The target was an XRE family transcriptional regulator, or possibly one domain of it.

Target sequence: MISNLIKNDIERNPRMKRTYQDQDEALEFAMAVVKLRDELGWSQRKLADALGKPQSTIARIENGDSKPNLDTMEAIARVTNKQLKIAYI

Starting minibinder, 91 residues: MSIAEELYEIFADFDGTSPGYGSGRAFVERYLRRAERRGKTDLLLVINAYNKVDLLVKLLEYRRAPPAEIERAKATRAGLAALLERKAREQ

Folding the sequences together gives this model.
């Protein structure tokens, strides 16, 4: 239902395609970061401190308000001793 | 009814159910202010709100939050879905 609404809006306003893609990506990153923190038992503050960033930066990522850039995602992988895998699909 | 009034009604019972949200009124107020600054249409605004609450539902389920908290979030999501359907028909 909602995906059809988005498709129709893109047909009417093709420039909206990037906006909807950014929203989808932000939501995917939000879940990934929350799951990573829960696996480690880390608080938002602990992750933020490890990155040298404000806690609000982590909160915005986890609420889907902000899509982290690649540098931020790579830093998260480094401080959590994880590998970041990227694929075109 | 204005989009603001519809959102306030949908979020009426949306207090304290998620980290980073606040009362439902405070959330809607802040959200509408950001949307006004960015020139969002009513459709995009409701889609964004739906996506944020959908994320909340998924997070609550992942963390096995109390069932009442999950059901309140799902009710809010359902209200947004109904609003989306109505806005889509109005185009």
């Amino acid at each position: 239902m909602i995906s059809n609404l988005i498709k129709n809006d893109i047909e009417r306003n093709p420039r909206m395609k990037r906006t909807y893609q950014d929203q989808d990506e932000a939501l995917e990153f939000a879940m990934a970061v929350v799951k990573l923190r829960d696996e480690l038992g880390w608080s938002q503050r602990k992750l933020a401190d490890a990155l040298g960033k404000p806690q609000s930066t982590i909160a915005r990522i986890e609420n889907g308000d902000s899509k982290p850039n690649l540098d931020t995602m790579e830093a998260i992988a480094r401080v959590t001793n994880k590998q970041l895998k990227i694929a075109y699909i | 009814m204005s989009i603001a009034e519809e959102l306030y009604e949908i979020f009426a019972d949306f207090d304290g159910t998620s980290p980073g949200y606040g009362s439902g009124r405070a959330f809607v107020e802040r959200y509408l202010r950001r949307a006004e600054r960015r020139g969002k249409t009513d459709l995009l605004l409701v889609i964004n709100a739906y996506n944020k609450v959908d994320l909340l539902v998924k997070l609550l389920e992942y963390r096995r939050a109390p069932p009442a908290e999950i059901e309140r979030a799902k009710a809010t999501r359902a209200g947004l879905a109904a609003l989306l359907e109505r806005k889509a028909r109005e185009q």

The site was largely helical, running from target Met1 to Asp38 and taking in a separate polar stretch from Glu62 to Asp65. The binder faced it mainly with helix 3. All structures and binding effects described here, however plausible, were computed and not measured. Each variant carried swaps in the binder and was compared with the parent, the best design up to that point.

## Variant 1: position 52

Threonine was put in place of Lys52, a helix 3 residue that formed a salt bridge with target Asp65 and a hydrogen bond to the backbone of target Asn63. On a quick computational pass, the swap seemed to hurt binding, and it was dropped. Thr52 could not be placed reliably, so the structural cause remained uncertain.

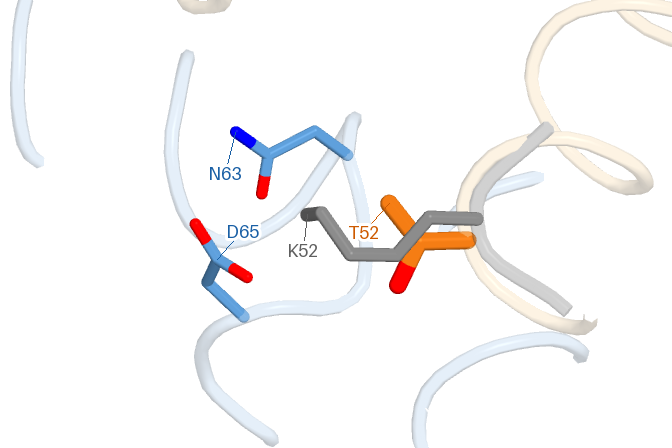
Threonine (orange) in place of binder Lys52 (gray), with target Asn63 and Asp65 in blue. These views use one predicted model apiece and draw its polar contacts as dashes; some don't hold up in repeat predictions, and the text doesn't count them.

## Variant 2: position 44

Glutamine in place of Leu44 altered a helix 3 side chain that lay against target Met16 and Tyr20. In this variant, the predicted interaction with the target was strengthened, and it became the parent. Gln44 kept the Met16 contact and both touched and hydrogen-bonded to target Asp9. Pairing an amide with that carboxylate may have outweighed the accompanying losses: binder Leu43 left Asp9, and binder Asn48 and Asn51 no longer bonded to target Gln23.

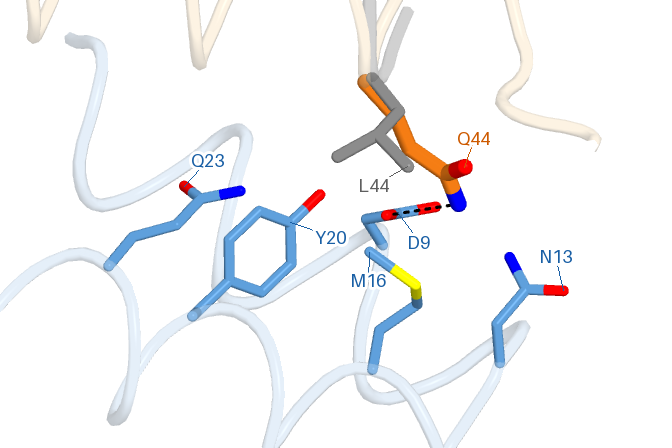
Glutamine in place of binder Leu44, with target Asp9, Asn13, Met16, Tyr20 and Gln23.

## Variant 3: position 34

Asparagine was tried in place of Arg34, which sat in helix 2 and only grazed target Asp65. As a variant of the parent, this was predicted to be an about equally effective binder, and it was not kept. Asn34 made no lasting contact, and binder Leu55 lost touch with target Asn63. Binder Arg30, however, formed a salt bridge with Asp65, which perhaps compensated.

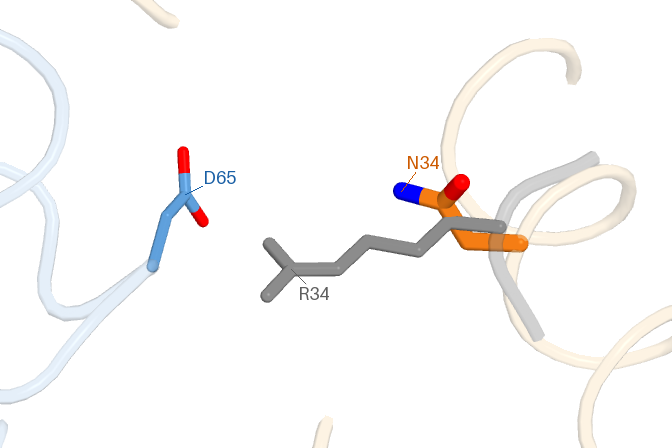
Asparagine in place of binder Arg34, with target Asp65.

## Variant 4: positions 44 and 85

Lysine in place of Gln44 was combined with aspartate in place of Glu85. The glutamine had bonded to target Asp9 and touched Met16, while the helix 4 glutamate had rested on target Met1. At first pass, the pair seemed to hurt predicted binding, and the parent stood.

Lys44 retained only Met16, Asp85 had no steady partner, and binder Ile47 lost target Ile6. Binder Asn51 regained its bond to target Gln23, and binder Ala88 met target Leu5. Despite its charge, lysine formed no salt bridge with Asp9, although either swap could have caused the decline.

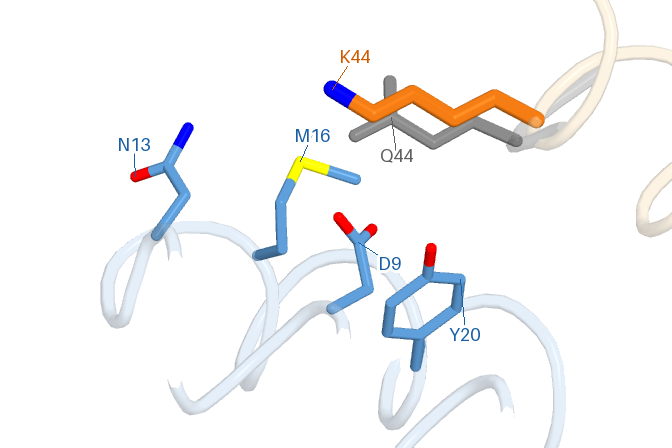
Lysine in place of binder Gln44, with target Asp9, Asn13, Met16 and Tyr20.

## Variant 5: position 52

Asparagine went in place of Lys52, the salt-bridge partner of target Asp65. In this variant, the modelled interaction was preserved, and the parent was retained. Asn52 only brushed target Leu27 and Asn63 to Asp65. Binder Arg30 now paired with Asp65, and binder Asn48 and Asn51 bonded to target Gln23. These gains may explain why asparagine was tolerated where threonine, in an earlier parent, was not.

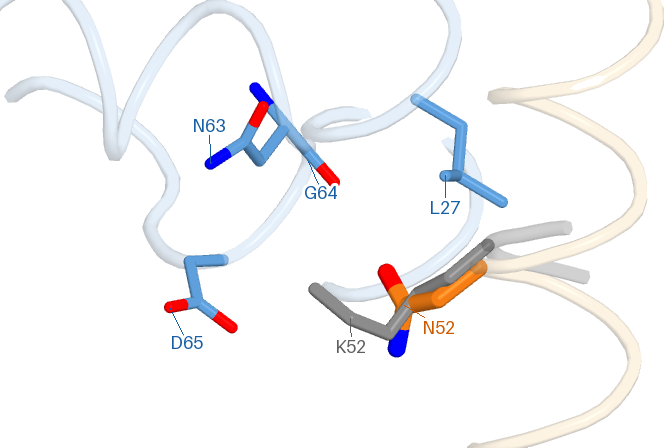
Asparagine in place of binder Lys52, with target Leu27, Asn63, Gly64 and Asp65.

## Variant 6: position 20

Arginine in place of Gly20 added a long side chain to a loop residue whose backbone hydrogen-bonded to target Asn63. The variant was computed to bind about as well as the parent and was not carried forward. Arg20 lay against Asn63 and formed a salt bridge with target Asp65, but the backbone bond was gone, suggesting a roughly even trade.

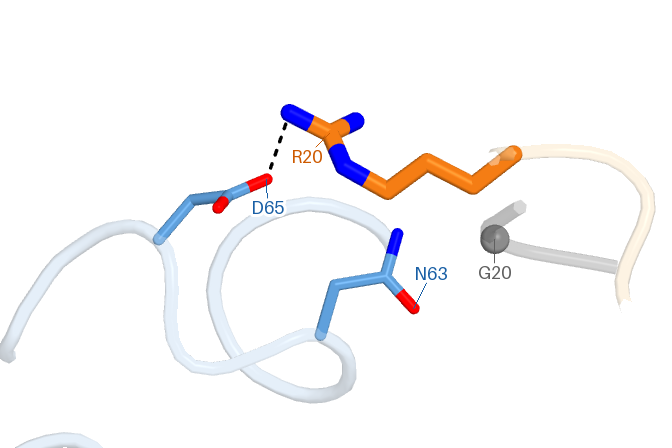
Arginine in place of binder Gly20, with target Asn63 and Asp65.

## Variant 7: position 34

Histidine was put in place of Arg34, again removing a glancing contact with target Asp65. On a quick pass, the swap seemed neutral for predicted binding, leaving the parent unchanged. His34 found no stable partner on the target. Together with the asparagine result, this suggested that the position contributed little in this parent.

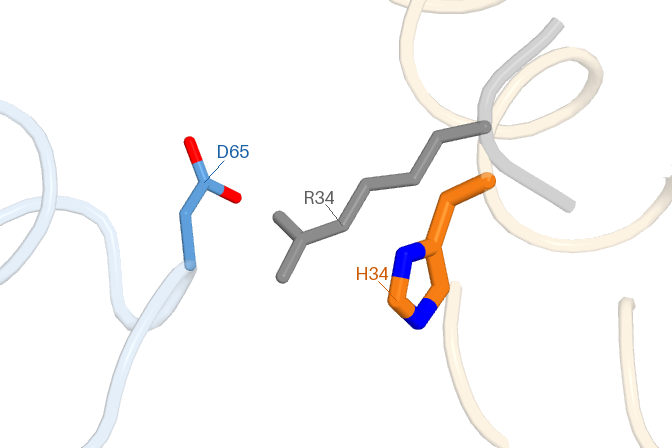
Histidine in place of binder Arg34, with target Asp65.

## Variant 8: position 52

Phenylalanine in place of Lys52 exchanged the charged partner of target Asp65 for an aromatic ring. In this variant, the predicted interaction was weakened, and the swap was discarded. Phe52 leaned on target Asn63, but none of the compensating bonds seen with asparagine appeared. A nonpolar contact was probably poor repayment for a salt bridge on this polar patch.

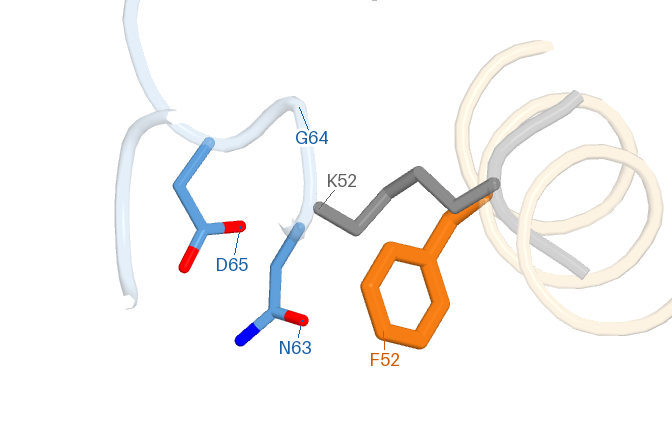
Phenylalanine in place of binder Lys52, with target Asn63, Gly64 and Asp65.

## Variant 9: position 88

Glycine was tried in place of Ala88, a helix 4 residue in faint contact with target Leu5. Relative to the parent, this was an about equally effective binder by prediction, and alanine was kept. Gly88 made the same marginal contact, so the alanine methyl group probably added little to the interface.

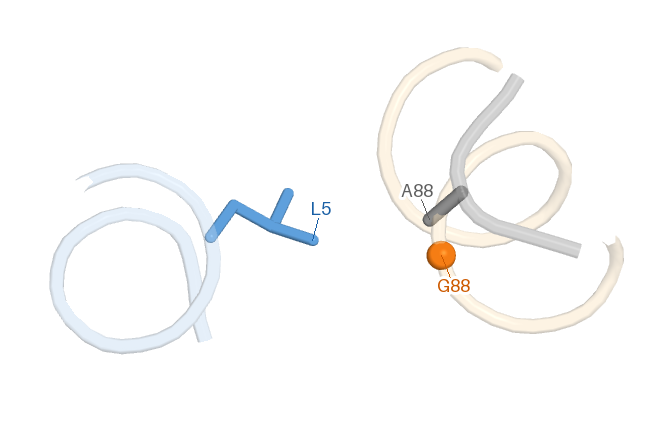
Glycine in place of binder Ala88, with target Leu5.

## Variant 10: positions 31 and 84

Glutamate in place of Tyr31 came together with alanine in place of Leu84. The helix 2 tyrosine had no consistent target contact, whereas the helix 4 leucine sat against target Ile2 and Leu5. At first pass, the pair seemed to help predicted binding greatly, and both swaps entered the parent.

The contacts did not explain the gain. Glu31 lay near the like charge of target Asp65, Ala84 scarcely reached Ile2 and Leu5, and binder Leu55 lost target Asn63. A smaller residue at position 84 might have eased crowding, but neither swap was tested alone.

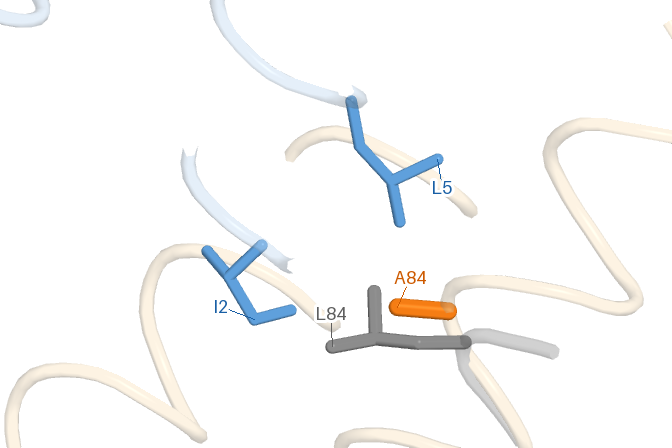
Alanine in place of binder Leu84, with target Ile2 and Leu5.

## Variant 11: position 40

Leucine went in place of Lys40, a loop residue that skimmed target Met16 and Thr19. In this variant, the computed interaction was preserved, and the swap was not adopted. Leu40 did not settle on the target. Binder Asn48 and Asn51 gained hydrogen bonds to target Gln23 while Asn51 left target Leu27, changes that may have offset each other.

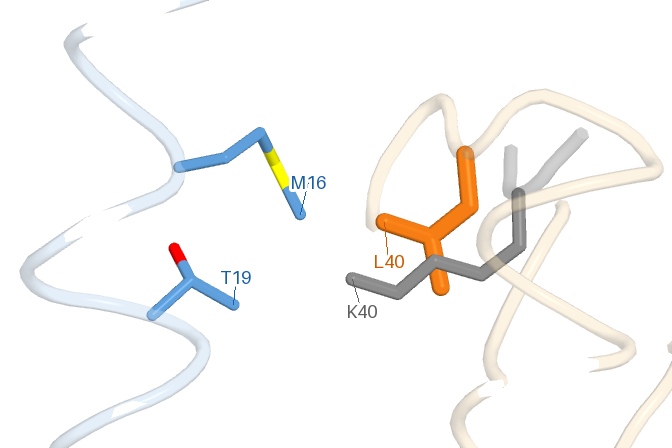
Leucine in place of binder Lys40, with target Met16 and Thr19.

## Variant 12: position 59

Isoleucine in place of Leu59 moved the branch point of a helix 3 side chain that rested on target Met31 and Val34. This variant was predicted to be a stronger binder than the parent and replaced it. Ile59 kept the same partners, while binder Leu55 gained contact with target Ala30 and Asn63, and binder Lys52 settled against target Asp65. With size and hydrophobicity nearly unchanged, a better fit of shape was the likely reason.

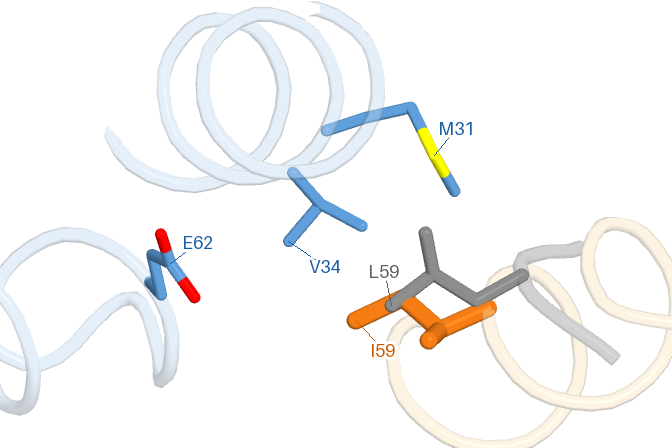
Isoleucine in place of binder Leu59, with target Met31, Val34 and Glu62.

## Variant 13: position 59

Asparagine was put in place of Ile59, which covered target Met31 and Val34. On a quick computational pass, the swap seemed to hurt binding, so isoleucine stayed. Asn59 touched only Val34. Target Asp38 gained a hydrogen bond from binder Tyr62 but lost its salt bridge with binder Arg63. A polar amide probably suited this hydrophobic patch less well than an aliphatic side chain.

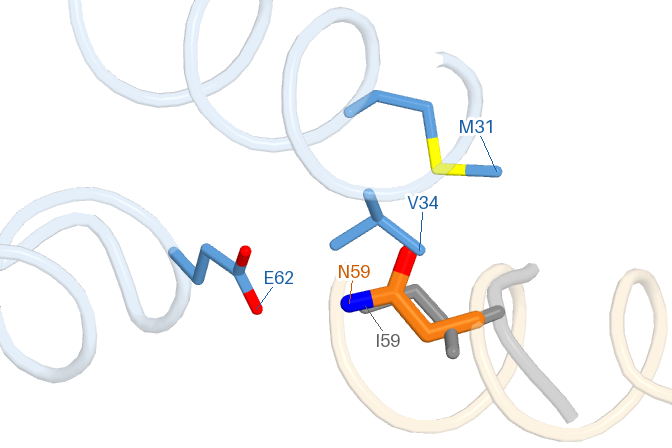
Asparagine in place of binder Ile59, with target Met31, Val34 and Glu62.

## Variant 14: positions 51 and 88

Tyrosine in place of Asn51 was paired with valine in place of Ala88. The helix 3 asparagine had lain against target Leu27, and the alanine had lightly touched target Leu5 and Arg12. In this variant, the modelled interaction was weakened, and neither swap was kept.

Tyr51 reached target Ile6, Gln23 and Leu27, Val88 met Leu5, and binder Leu43 met target Asp9. However, binder Gly20 lost its bond to target Asn63, and binder Lys52 and Leu55 lost their packing against target Asp65 and Met31, respectively. Added bulk at either position may have disturbed the fit further along the interface.

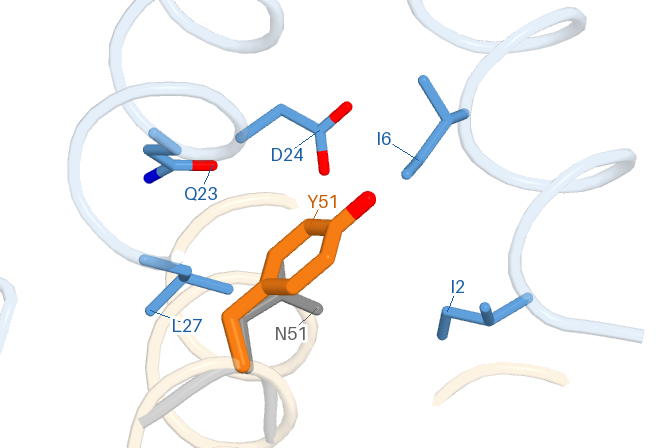
Tyrosine in place of binder Asn51, with target Ile2, Ile6, Gln23, Asp24 and Leu27.

## Variant 15: positions 21 and 47

Leucine in place of Tyr21 accompanied arginine in place of Ile47. The loop tyrosine had touched target Asn63, and the helix 3 isoleucine target Ile6. Compared with the parent, this was a far weaker predicted binder, and it was set aside.

Leu21 still touched Asn63, and Arg47 lay along target Ile6 and Tyr20, but binder Gln44 lost its bond to target Asp9 and binder Glu85 left target Leu5. A long, charged side chain on a largely nonpolar surface was a plausible cause, though its effect could not be separated from that of the loop swap.

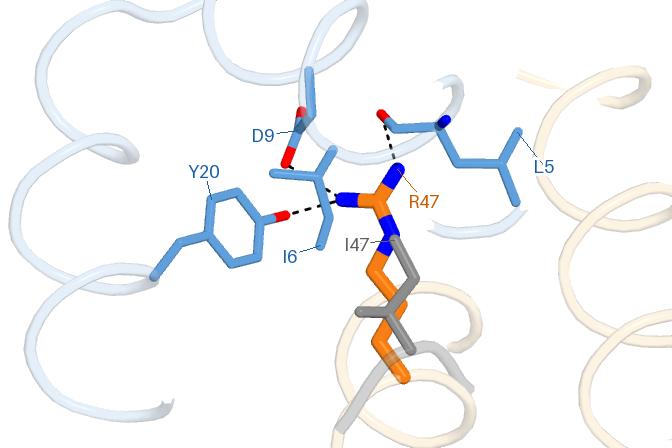
Arginine in place of binder Ile47, with target Leu5, Ile6, Asp9 and Tyr20.

## Variant 16: positions 34 and 55

Asparagine in place of Arg34 was combined with lysine in place of Leu55. In this parent, the arginine formed a salt bridge with target Asp65, and the helix 3 leucine nestled among target Leu27, Ala30, Met31 and Asn63. At first pass, the pair seemed to hurt predicted binding severely, and the parent stood.

Asn34 only grazed Asp65, and Lys55 kept just Leu27 and Met31. Binder Asn51 and Lys52 also lost packing against target Leu27 and Asp65, respectively. Both the missing salt bridge and the charge introduced at a hydrophobic patch could have contributed.

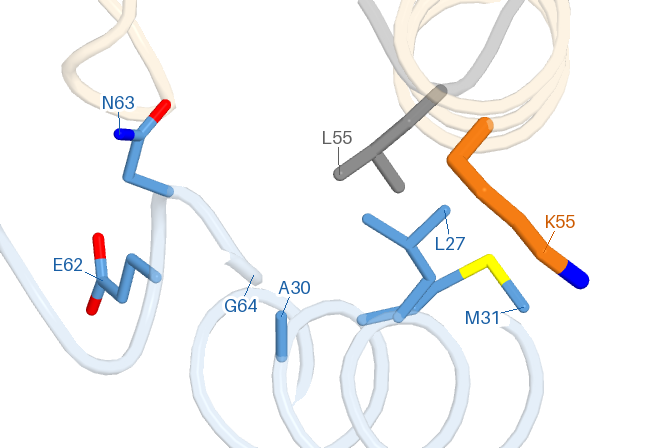
Lysine in place of binder Leu55, with target Leu27, Ala30, Met31 and Glu62 to Gly64.

## Variant 17: position 84

Glycine was tried in place of Ala84, which lay just within reach of target Ile2 and Leu5. In this variant, the predicted interaction was preserved, and alanine was retained. Gly84 brushed only Leu5, which binder Ile47 now also contacted. Side-chain packing from position 84 therefore appeared dispensable in this parent.

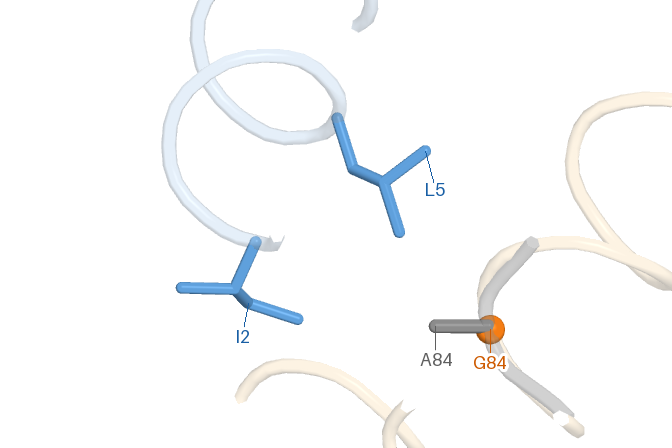
Glycine in place of binder Ala84, with target Ile2 and Leu5.

## Variant 18: position 55

Lysine in place of Leu55 was tested alone, at the position that contacted target Leu27, Ala30, Met31 and Asn63. As a variant of the parent, it was computed to be a weaker binder and was not kept. Lys55 lay along Leu27, Ala30 and Met31 and hydrogen-bonded to the backbone of target Glu62. Binder Arg34 bonded to the backbone of target Asp65 and binder Ile47 met target Leu5, but binder Asn51 and Lys52 lost the same packing as in variant 16.

The new bonds apparently could not replace the fit of leucine on this nonpolar surface. The larger predicted loss in variant 16 suggested that Arg34 mattered here, at least alongside Lys55.

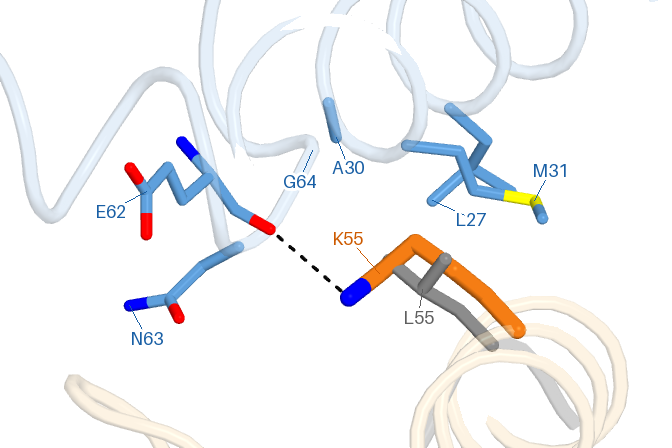
Lysine in place of binder Leu55, shown with target Leu27, Ala30, Met31, Glu62, Asn63 and Gly64.

## The resulting design and the target's preferences

Variant 12 was the best design overall, with a confidently modelled interface and far better predicted binding than the start. It carried glutamine in place of Leu44, glutamate in place of Tyr31, alanine in place of Leu84 and isoleucine in place of Leu59.

Final sequence: MSIAEELYEIFADFDGTSPGYGSGRAFVERELRRAERRGKTDLQLVINAYNKVDLLVKILEYRRAPPAEIERAKATRAGLAALAERKAREQ

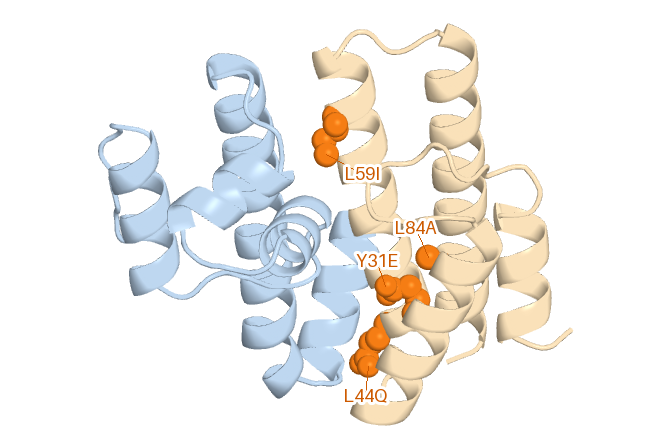
The final complex, with the target in pale blue, the binder in pale orange and side chains that differ from the start as orange spheres.

The predictions favored an interface carried by binder helix 3, with branched aliphatic residues on the target's nonpolar surface: Leu55 on target Leu27, Ala30 and Met31, Ile59 on target Met31 and Val34, and probably Ile47 on target Ile6. At position 44 they favored glutamine, which could bond to target Asp9 while covering Met16. Binder Tyr50 met target Ile2, and binder Tyr62 and Arg63 engaged target Asp38, but these positions were never varied.

At target Asn63 and Asp65, the favored design offered a backbone hydrogen bond from Gly20 and positive charges from Arg34 and Lys52. Asparagine was tolerated at position 52, and a further arginine at position 20 brought no predicted benefit. Small residues sufficed at binder positions 84 and 88.

The predictions argued against lysine at binder position 55, asparagine at 59, and threonine or phenylalanine at 52. With less certainty, because the swaps came in pairs, they also disfavored positive charge at 44 or 47 and added bulk at 51 and 88.